The surface that the binder covers on this target, a phBC6A51 family helix-turn-helix protein from Bacillaceae, is mostly helical, with short stretches of loop. It mixes aliphatic and aromatic side chains with charged ones.

Target sequence: MAEITLSELKARLSADQLRAAELLVANDYAGKAKKSYQEISDELGMSVRTLYNWRQEPDFIRYCAWISETKLDAF

The binder is a nanobody, and its starting sequence is: QVQLVESGGGLVQAGGSLRLSCAASGSISDFLIVGWYRQAPGKQRELVAVIISGTRTNYADSVEGRSTISSDNAKNTVYLQLSSLKPEDTAVYYCNAHVFPFLVDDDKYNYWGQGTQVTVSS

Predicted starting complex, target first:
């Protein structure tokens, strides 16, 4: 099975999903300066329930993993 | 394409200070996350500090209180100020930058520098 490219994965997600994933992943690096999901959803102009729902969707999860560069030893 | 060049390393006595620089060839305002990592001989690479969207910062426990990460967008440079240096801070220090992947149409969004050596003598 051919691996999905970044371009293909991004095409399967909305612009709002892409931006949300980036903010969520960056937030994981923030330590004590982490924003709540409510704060992030407010920044994006959407409900916090929408973020929780996207967190369960496979393509969204895959994109988050991709942009985090899930390097086991980064922390 | 982004190139990252670290500088500012060297030999310093314990208790001393250094400022490391990470100069980017592209626009640093496009960086989502910029981090400093270090690797001592025989050890795994570890995070030292990150700056997120040029604003929020986070530090490893081992350097919290004695390090400051900051950015200068005019110079396309991120700095790591280290103070109260200890021999255990001896390592090669690497800069890492993540561009905003939403804005990039290719698979290259994560960049590493070649490293700068910091040696702290007792």
């Amino acid at each position: 099975m051919a691996e999905i490219t970044l371009s293909e994965l991004k095409a399967r997600l909305s612009a709002d999903q892409l931006r949300a994933a980036e903010l969520l992943v960056a937030n994981d690096y923030a330590g004590k300066a982490k924003k709540s999901y409510q704060e992030i959803s407010d920044e994006l102009g959407m409900s916090v329930r929408t973020l929780y729902n996207w967190r369960q969707e496979p393509d969204f999860i895959r994109y988050c993993a991709w942009i985090s560069e899930t390097k086991l030893d980064a922390f | 394409q982004v190139q990252l060049v670290e500088s500012g390393g060297g030999l310093v006595q314990a208790g001393g200070s250094l400022r490391l620089s990470c100069a980017a060839s592209g626009s640093i305002s496009d960086f989502l996350i910029v981090g400093w990592y270090r690797q001592a001989p025989g050890k795994q690479r570890e995070l030292v500090a990150v700056i997120i969207s040029g604003t929020r910062t986070n530090y490893a426990d081992s350097v919290e209180g004695r390090s400051t990460i900051s950015s200068d967008n005019a110079k396309n440079t991120v700095y790591l100020q280290l103070s109260s240096l200890k021999p255990e801070d001896t390592a090669v220090y690497y800069c890492n930058a993540h561009v905003f992947p939403f804005l990039v149409d290719d698979d290259k969004y994560n960049y590493w520098g070649q490293g700068t050596q910091v040696t702290v003598s007792s």

All structures and binding effects here come from computation, not measurement. Residues are numbered sequentially along each chain, not by an antibody scheme. Each candidate mutates the working design, the best binder so far, and is compared with it. Residues belong to the binder unless marked as the target's.

Q: Does D107N, in CDR3, leave the predicted affinity intact?

A: Yes, it is about the same. The mutation removes a negative charge while keeping the side chain's shape. Neither version can be placed reliably on the target, so there are no contacts to compare. The starting sequence remains the working design.

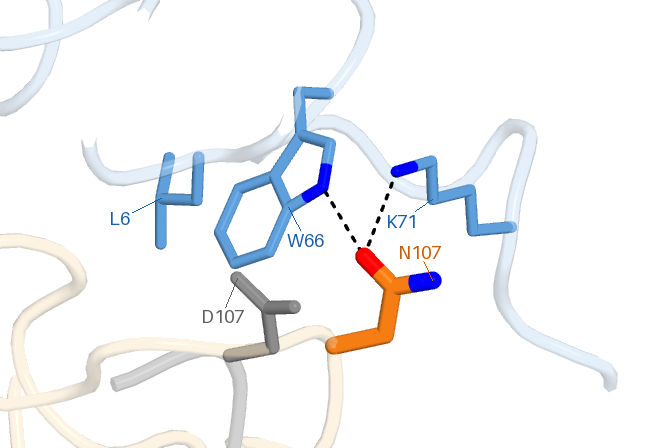
D107N near target L6, W66 and K71, with the old side chain in gray, the new one in orange and target residues in blue. Each close-up shows one of several predicted models, with close polar atoms joined by dashes; the description keeps to bonds found in a majority of the models.

Q: Up, down or flat: how does R56Y/F102V affect predicted binding?

A: Down. CDR2 trades a positive charge for an aromatic ring, while CDR3 trades a ring for a small branched side chain. The binding position stays uncertain, leaving the drop unexplained, and neither mutation is kept.

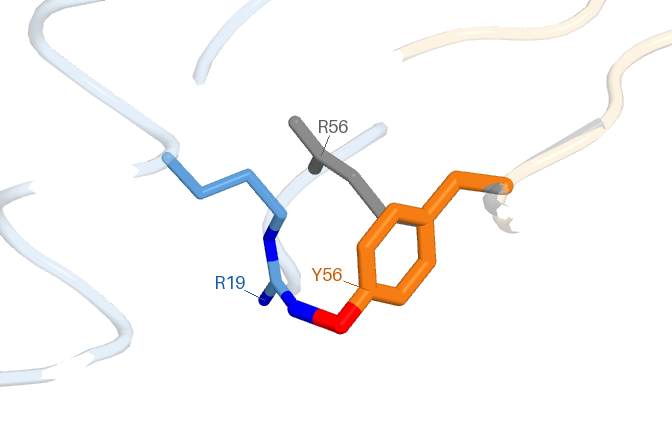
R56Y near target R19, with the old binder laid onto the new pose.

Q: Does L32Y/Y109E/N110S show enhanced predicted affinity over the working design?

A: No, diminished. CDR1 gains an aromatic ring, and CDR3 exchanges one for an acid and shortens the polar side chain next door. Without a dependable model of the complex, none can be singled out. The set is discarded.

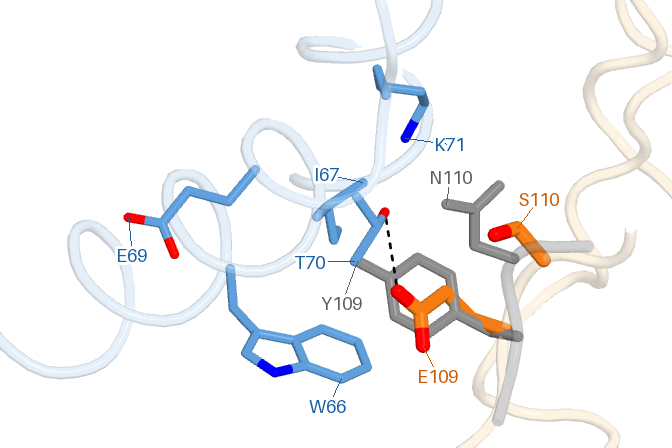
Y109E and N110S near target W66, I67, E69, T70 and K71.

Q: Is Y59R predicted to be worse at binding than the working design?

A: Yes, worse. A flexible, positive side chain replaces a ring in CDR2, but no trustworthy contacts show why that matters. Y59 stays.

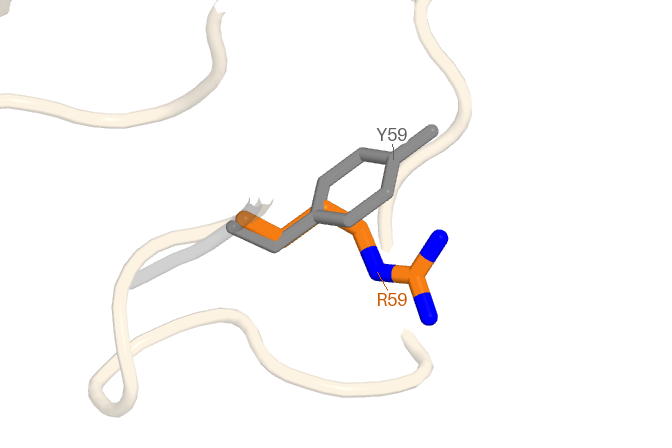
Y59R, with the old binder laid onto the new pose and no target residue close enough to draw.

Q: How does I52Y/N110A change affinity for the target?

A: It is predicted to lower it. CDR2 takes on a bulkier side chain and CDR3 loses an amide. How either version sits on the target is unresolved, and the pair is set aside.

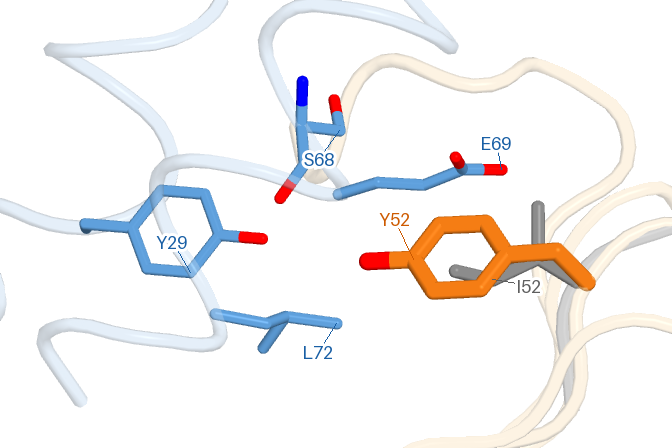
I52Y near target Y29, S68, E69 and L72, with the old binder laid onto the new pose.

Q: Does I52M/V104Q leave the computed affinity intact?

A: No, it drops. Branched hydrophobic residues in CDR2 and CDR3 give way to longer, more flexible ones, again with no reliable contacts to explain the result. Both replacements of I52 come with another mutation, so its own role is unsettled. The working design is unchanged.

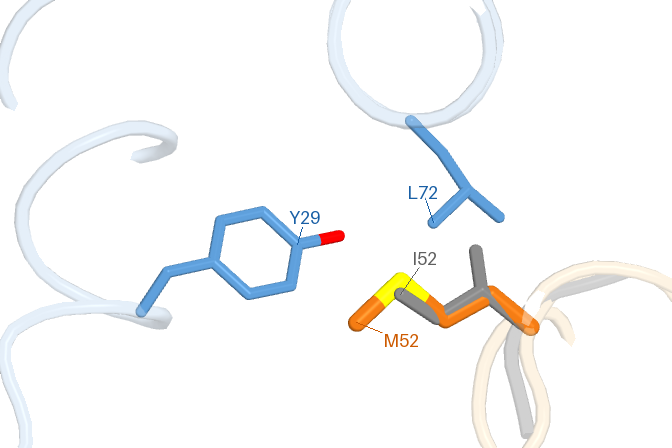
I52M near target Y29 and L72, with the old binder laid onto the new pose.

Q: Up, down or flat: what does Y109T do to predicted binding?

A: Down. Threonine keeps a hydroxyl at this CDR3 position but gives up the ring. Together with the candidate containing Y109E, this suggests that a large aromatic side chain is useful here, although the pose is too uncertain to say where it rests. Y109 stays.

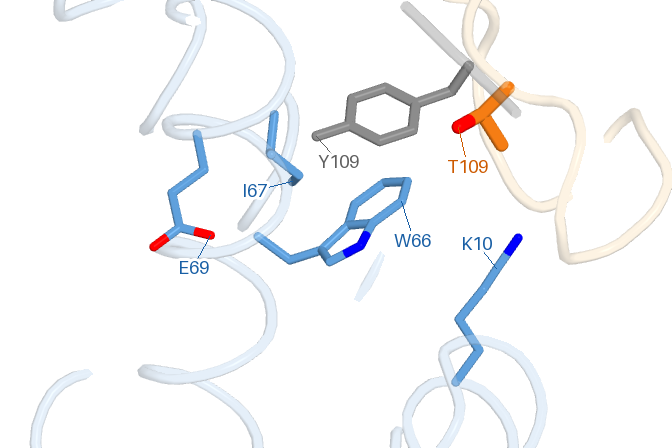
Y109T near target K10, W66, I67 and E69.

Q: Does H98T/F102S/N110V, all in CDR3, show enhanced predicted affinity?

A: Yes, greatly enhanced, and the binder now settles into a well-defined position. S102 lies against target L18 and hydrogen-bonds to target E22 through both backbone and side chain. V110 only grazes target T70, and T98 has no lasting contact.

A small hydroxyl suits a carboxylate in a way phenylalanine cannot, which makes S102 a plausible contributor. However, the mutations arrive together, and the other two could help by shaping the loop. All three enter the working design.

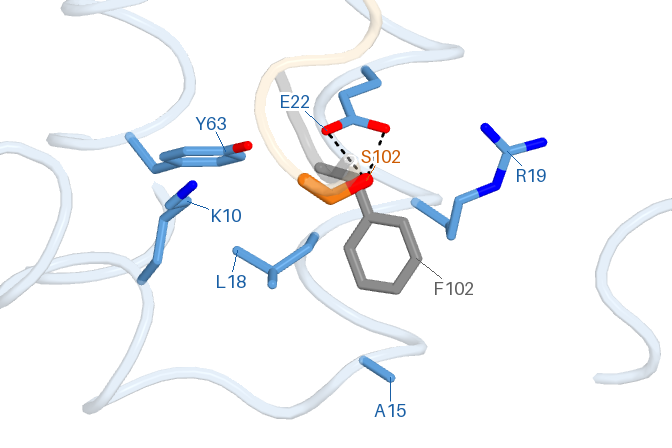
F102S among target K10, A15, L18, R19, E22 and Y63.

Q: Is G35D/V104P/D105E predicted to bind worse than the working design?

A: Yes, far worse, and the defined pose is lost. In the working design, the backbone of V104 in CDR3 hydrogen-bonds to target K10, while G35 in CDR1 and D105 in CDR3 make no steady contact. Proline might distort that backbone, or aspartate might not fit in glycine's space. None is kept.

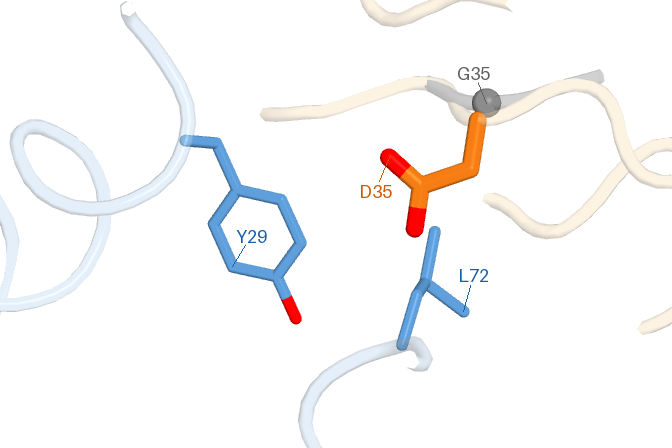
G35D near target Y29 and L72, with the variant laid onto the earlier design's pose.

Q: How does R56F/N58F/V110Y change affinity for the target?

A: It is predicted to lower it sharply. In CDR2, R56 hydrogen-bonds to target N27 and the backbone of target A33, and N58 to the backbone of target Y29. Phenylalanine side chains cannot do this: F56 just rests on target K35, and F58 only brushes target A30. In CDR3, Y110 reaches target D73.

The binder shifts, pulling I33 off target A26 and Y29, and P101 off target I67. R56 sits near the like charge of target K35, but any relief from removing it seems outweighed by the losses. The set is rejected.

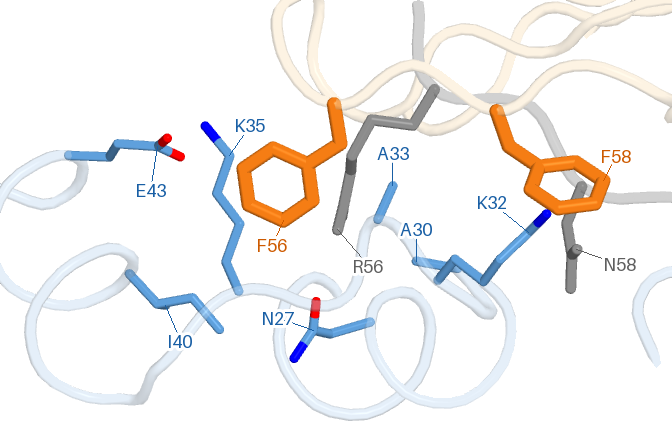
R56F and N58F near target N27, A30, A33 and K35.

Q: Does L32Y/R56F/Y109F leave the predicted affinity intact?

A: No, it drops steeply, and the binder can no longer be placed with confidence. Before the change, L32 in CDR1 lies against target E22 and A26, R56 bonds to target N27 and A33, and Y109 touches target L6 and T70, hydrogen-bonding to the latter. L32Y and R56F each appear in other losing candidates, but blame cannot be divided. The working design stands.

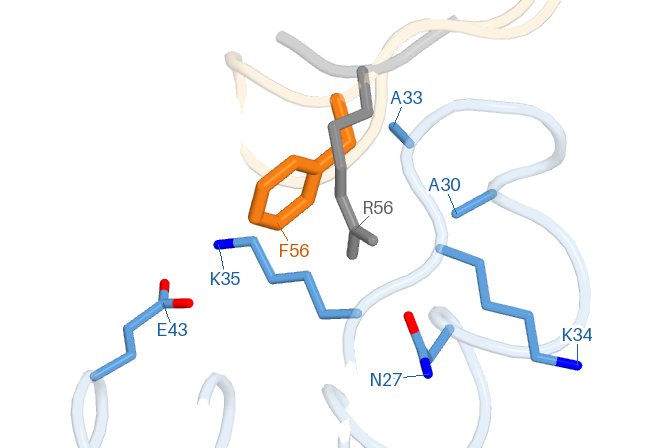
R56F near target N27, A30, A33, K34, K35 and E43.

Q: Up, down or flat: how does P101L, in CDR3, affect computed binding?

A: Down, by a lot. P101 nestles against target E22 and I67, with a backbone hydrogen bond to target K10. Leucine keeps that bond, touches target L6 and Y63 instead, and adds a backbone bond to target E22. Meanwhile, S102 loses a hydrogen bond to that same glutamate. The proline ring probably holds the loop in a shape that serves its neighbor, so P101 stays.

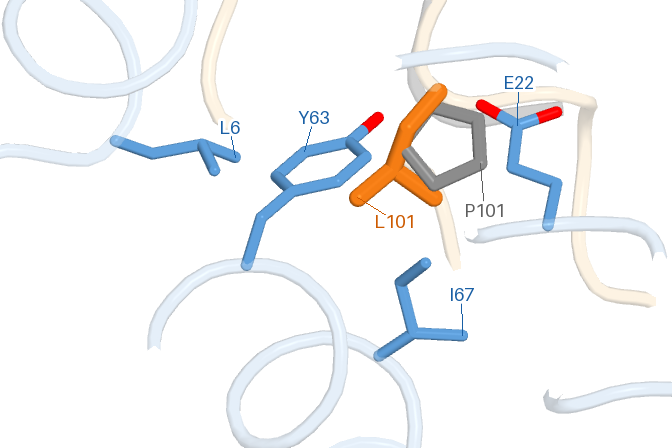
P101L among target L6, E22, Y63 and I67.

Q: Does N58S/V99G/V110D show enhanced predicted affinity over the working design?

A: No, greatly diminished. S58 in CDR2 still touches target A30, but lacks the asparagine's contact with target F75 and its hydrogen bond to the backbone of target Y29. In CDR3, D110 lies against target T70, and position 99 has no steady contact before or after. Framework R45 gains contact with target F75. The lost bond or a looser, glycine-containing loop could explain the fall. None is carried forward.

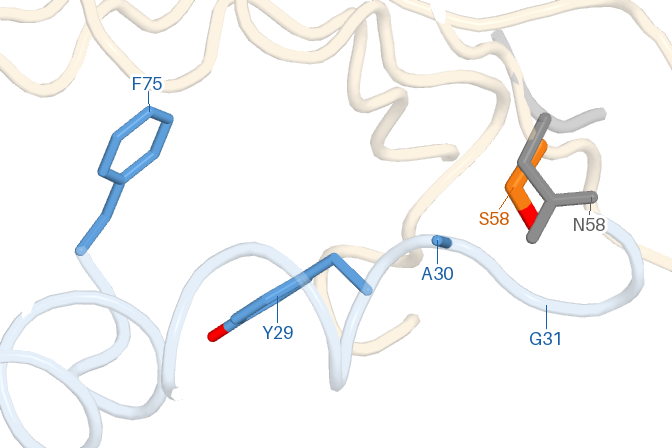
N58S near target Y29, A30, G31 and F75.

Q: Is F100P, in CDR3, predicted to be worse at binding than the working design?

A: No, it is better. F100 touches target R19 and E22. Proline keeps only the E22 contact, while the adjacent P101 gains contact with target Y63. Consecutive prolines restrict the backbone, which may hold the loop in a shape that fits these helices and matter more than the lost ring. F100P joins the working design.

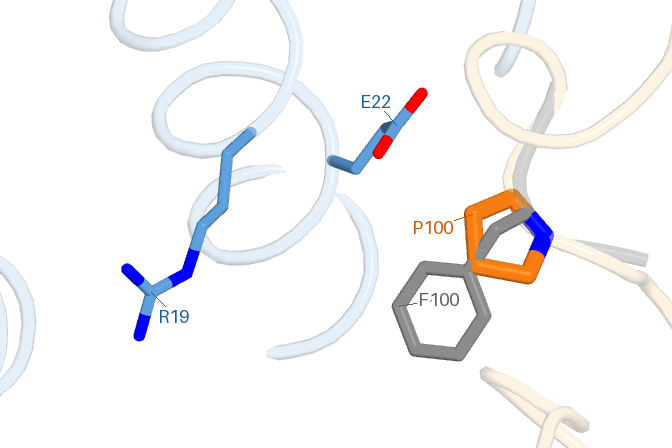
F100P beside target R19 and E22.

Q: How does L32G/I33L, in CDR1, change affinity for the target?

A: It is predicted to lower it substantially. Glycine gives up the contacts of L32 with target E22 and A26. I33 spans target A26, Y29 and K71, whereas leucine retains only Y29, and the binder shifts. This patch appears to need both hydrophobic bulk and a matching shape, though the two effects are not separated. L32 and I33 stay.

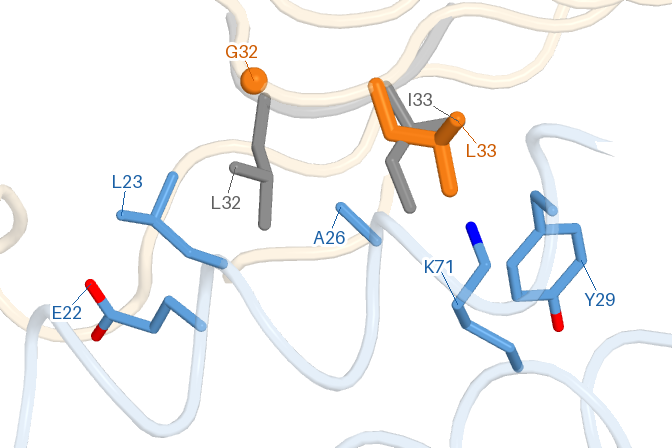
I33L and L32G near target E22, L23, A26, Y29 and K71.

Q: Does V50M/P101A/Y109P leave the modelled affinity intact?

A: No, it drops heavily. M50 in CDR2 touches target Y29, as valine does. In CDR3, P109 loses the tyrosine's whole hold on target L6, I67 and T70. A101 gains a backbone bond to target E22 but no longer rests against it or target I67. Elsewhere, I52 leaves target Y29, and S102 loses target L18 and a hydrogen bond to E22.

That last loss also occurs with P101L, suggesting that the proline ring matters more than side-chain size at position 101. The set is dropped.

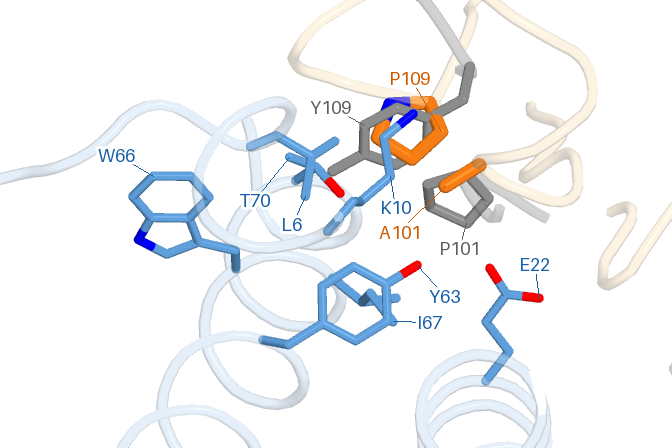
P101A and Y109P near target L6, K10, E22, Y63, W66, I67 and T70.

Q: Up, down or flat: how does D106Y, in CDR3, affect predicted binding?

A: Far down, and the pose becomes uncertain. D106 makes no steady contact with the target, so contacts do not explain this. The aspartate may support the loop's conformation or supply a useful charge. It is retained.

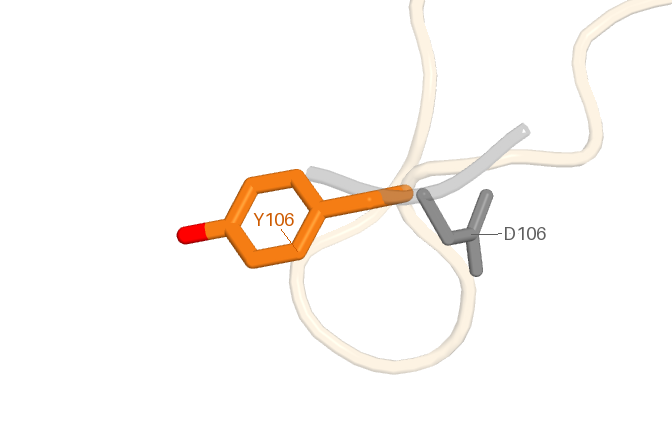
D106Y, with the variant laid onto the earlier design's pose and no target residue close enough to draw.

Q: Does N96Q/Y109F, both in CDR3, show enhanced predicted affinity?

A: Yes, enhanced. N96 scarcely reaches target K71, while the longer glutamine hydrogen-bonds to both its backbone and its side chain. F109 gives up the hydrogen bond to target T70 but still lies against target L6, I67 and T70, and adds W66.

A plain ring suits this largely hydrophobic patch, and the hydroxyl seems dispensable, so the earlier fall with L32Y/R56F/Y109F more likely comes from the other mutations. Neither change is tested alone here, and both are carried forward.

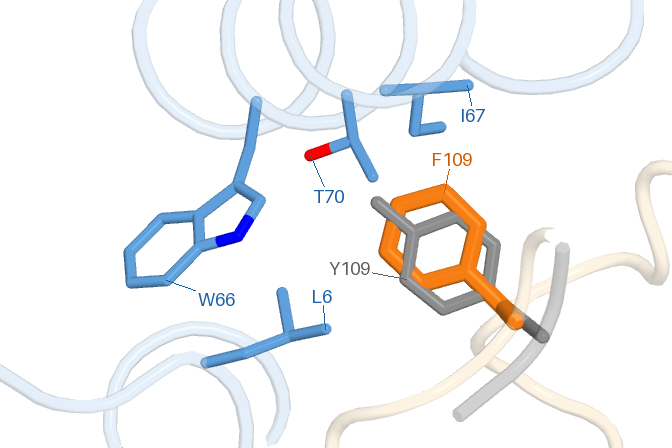
Y109F among target L6, W66, I67 and T70.

Q: Is V50A, in CDR2, predicted to bind worse than the working design?

A: Yes, worse. Valine rests against target Y29, and alanine hardly reaches it. The shorter side chain probably leaves the aromatic residue less well covered. V50 stays.

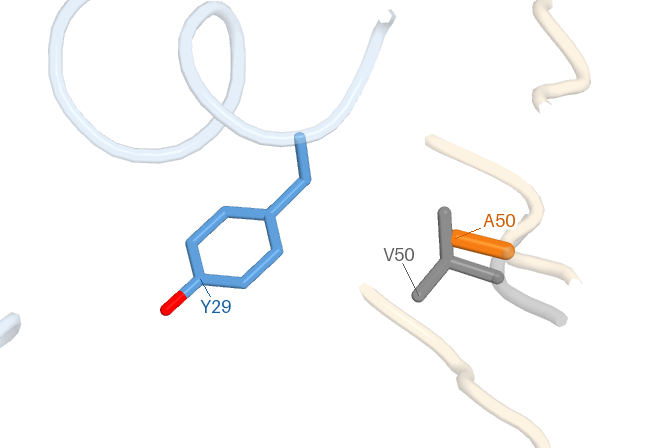
V50A beside target Y29.

The best design overall carries N96Q/H98T/F100P/F102S/Y109F/N110V, all in CDR3. It has a confidently modelled interface and is predicted to bind far better than the start.

Final sequence: QVQLVESGGGLVQAGGSLRLSCAASGSISDFLIVGWYRQAPGKQRELVAVIISGTRTNYADSVEGRSTISSDNAKNTVYLQLSSLKPEDTAVYYCQATVPPSLVDDDKFVYWGQGTQVTVSS

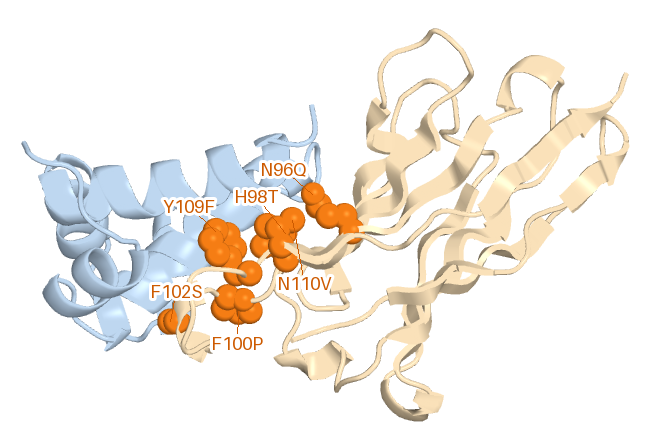
The whole final complex, with the target in pale blue, the binder in pale orange and the side chains that differ from the start as orange spheres.

The predictions favor a binder with a stiff CDR3, where P100 and P101 lie against target E22 and a small hydroxyl at 102 hydrogen-bonds to it. The backbone at 101 and 104 bonds to target K10, and D107 to target S7. Position 109 suits an aromatic ring covering target L6, W66, I67 and T70, and position 96 an amide long enough to reach target K71.

Around target A26 and Y29, they favor branched hydrophobic side chains at binder positions 32, 33, 50 and 52. Beside these, R56 and N58 supply hydrogen bonds to target N27 and the backbone of target A33 and Y29. The framework completes the modelled interface, with Y37 bonding to target K71, and R45 and W112 resting on target F75.

The predictions argue against replacing P101, shrinking V50, removing the ring at 109 or putting tyrosine at 106, even though D106 lies outside the contacts. On the weaker evidence of combined mutations, they also disfavor trimming the CDR1 side chains and swapping the hydrogen-bonding residues of CDR2 for aromatic ones.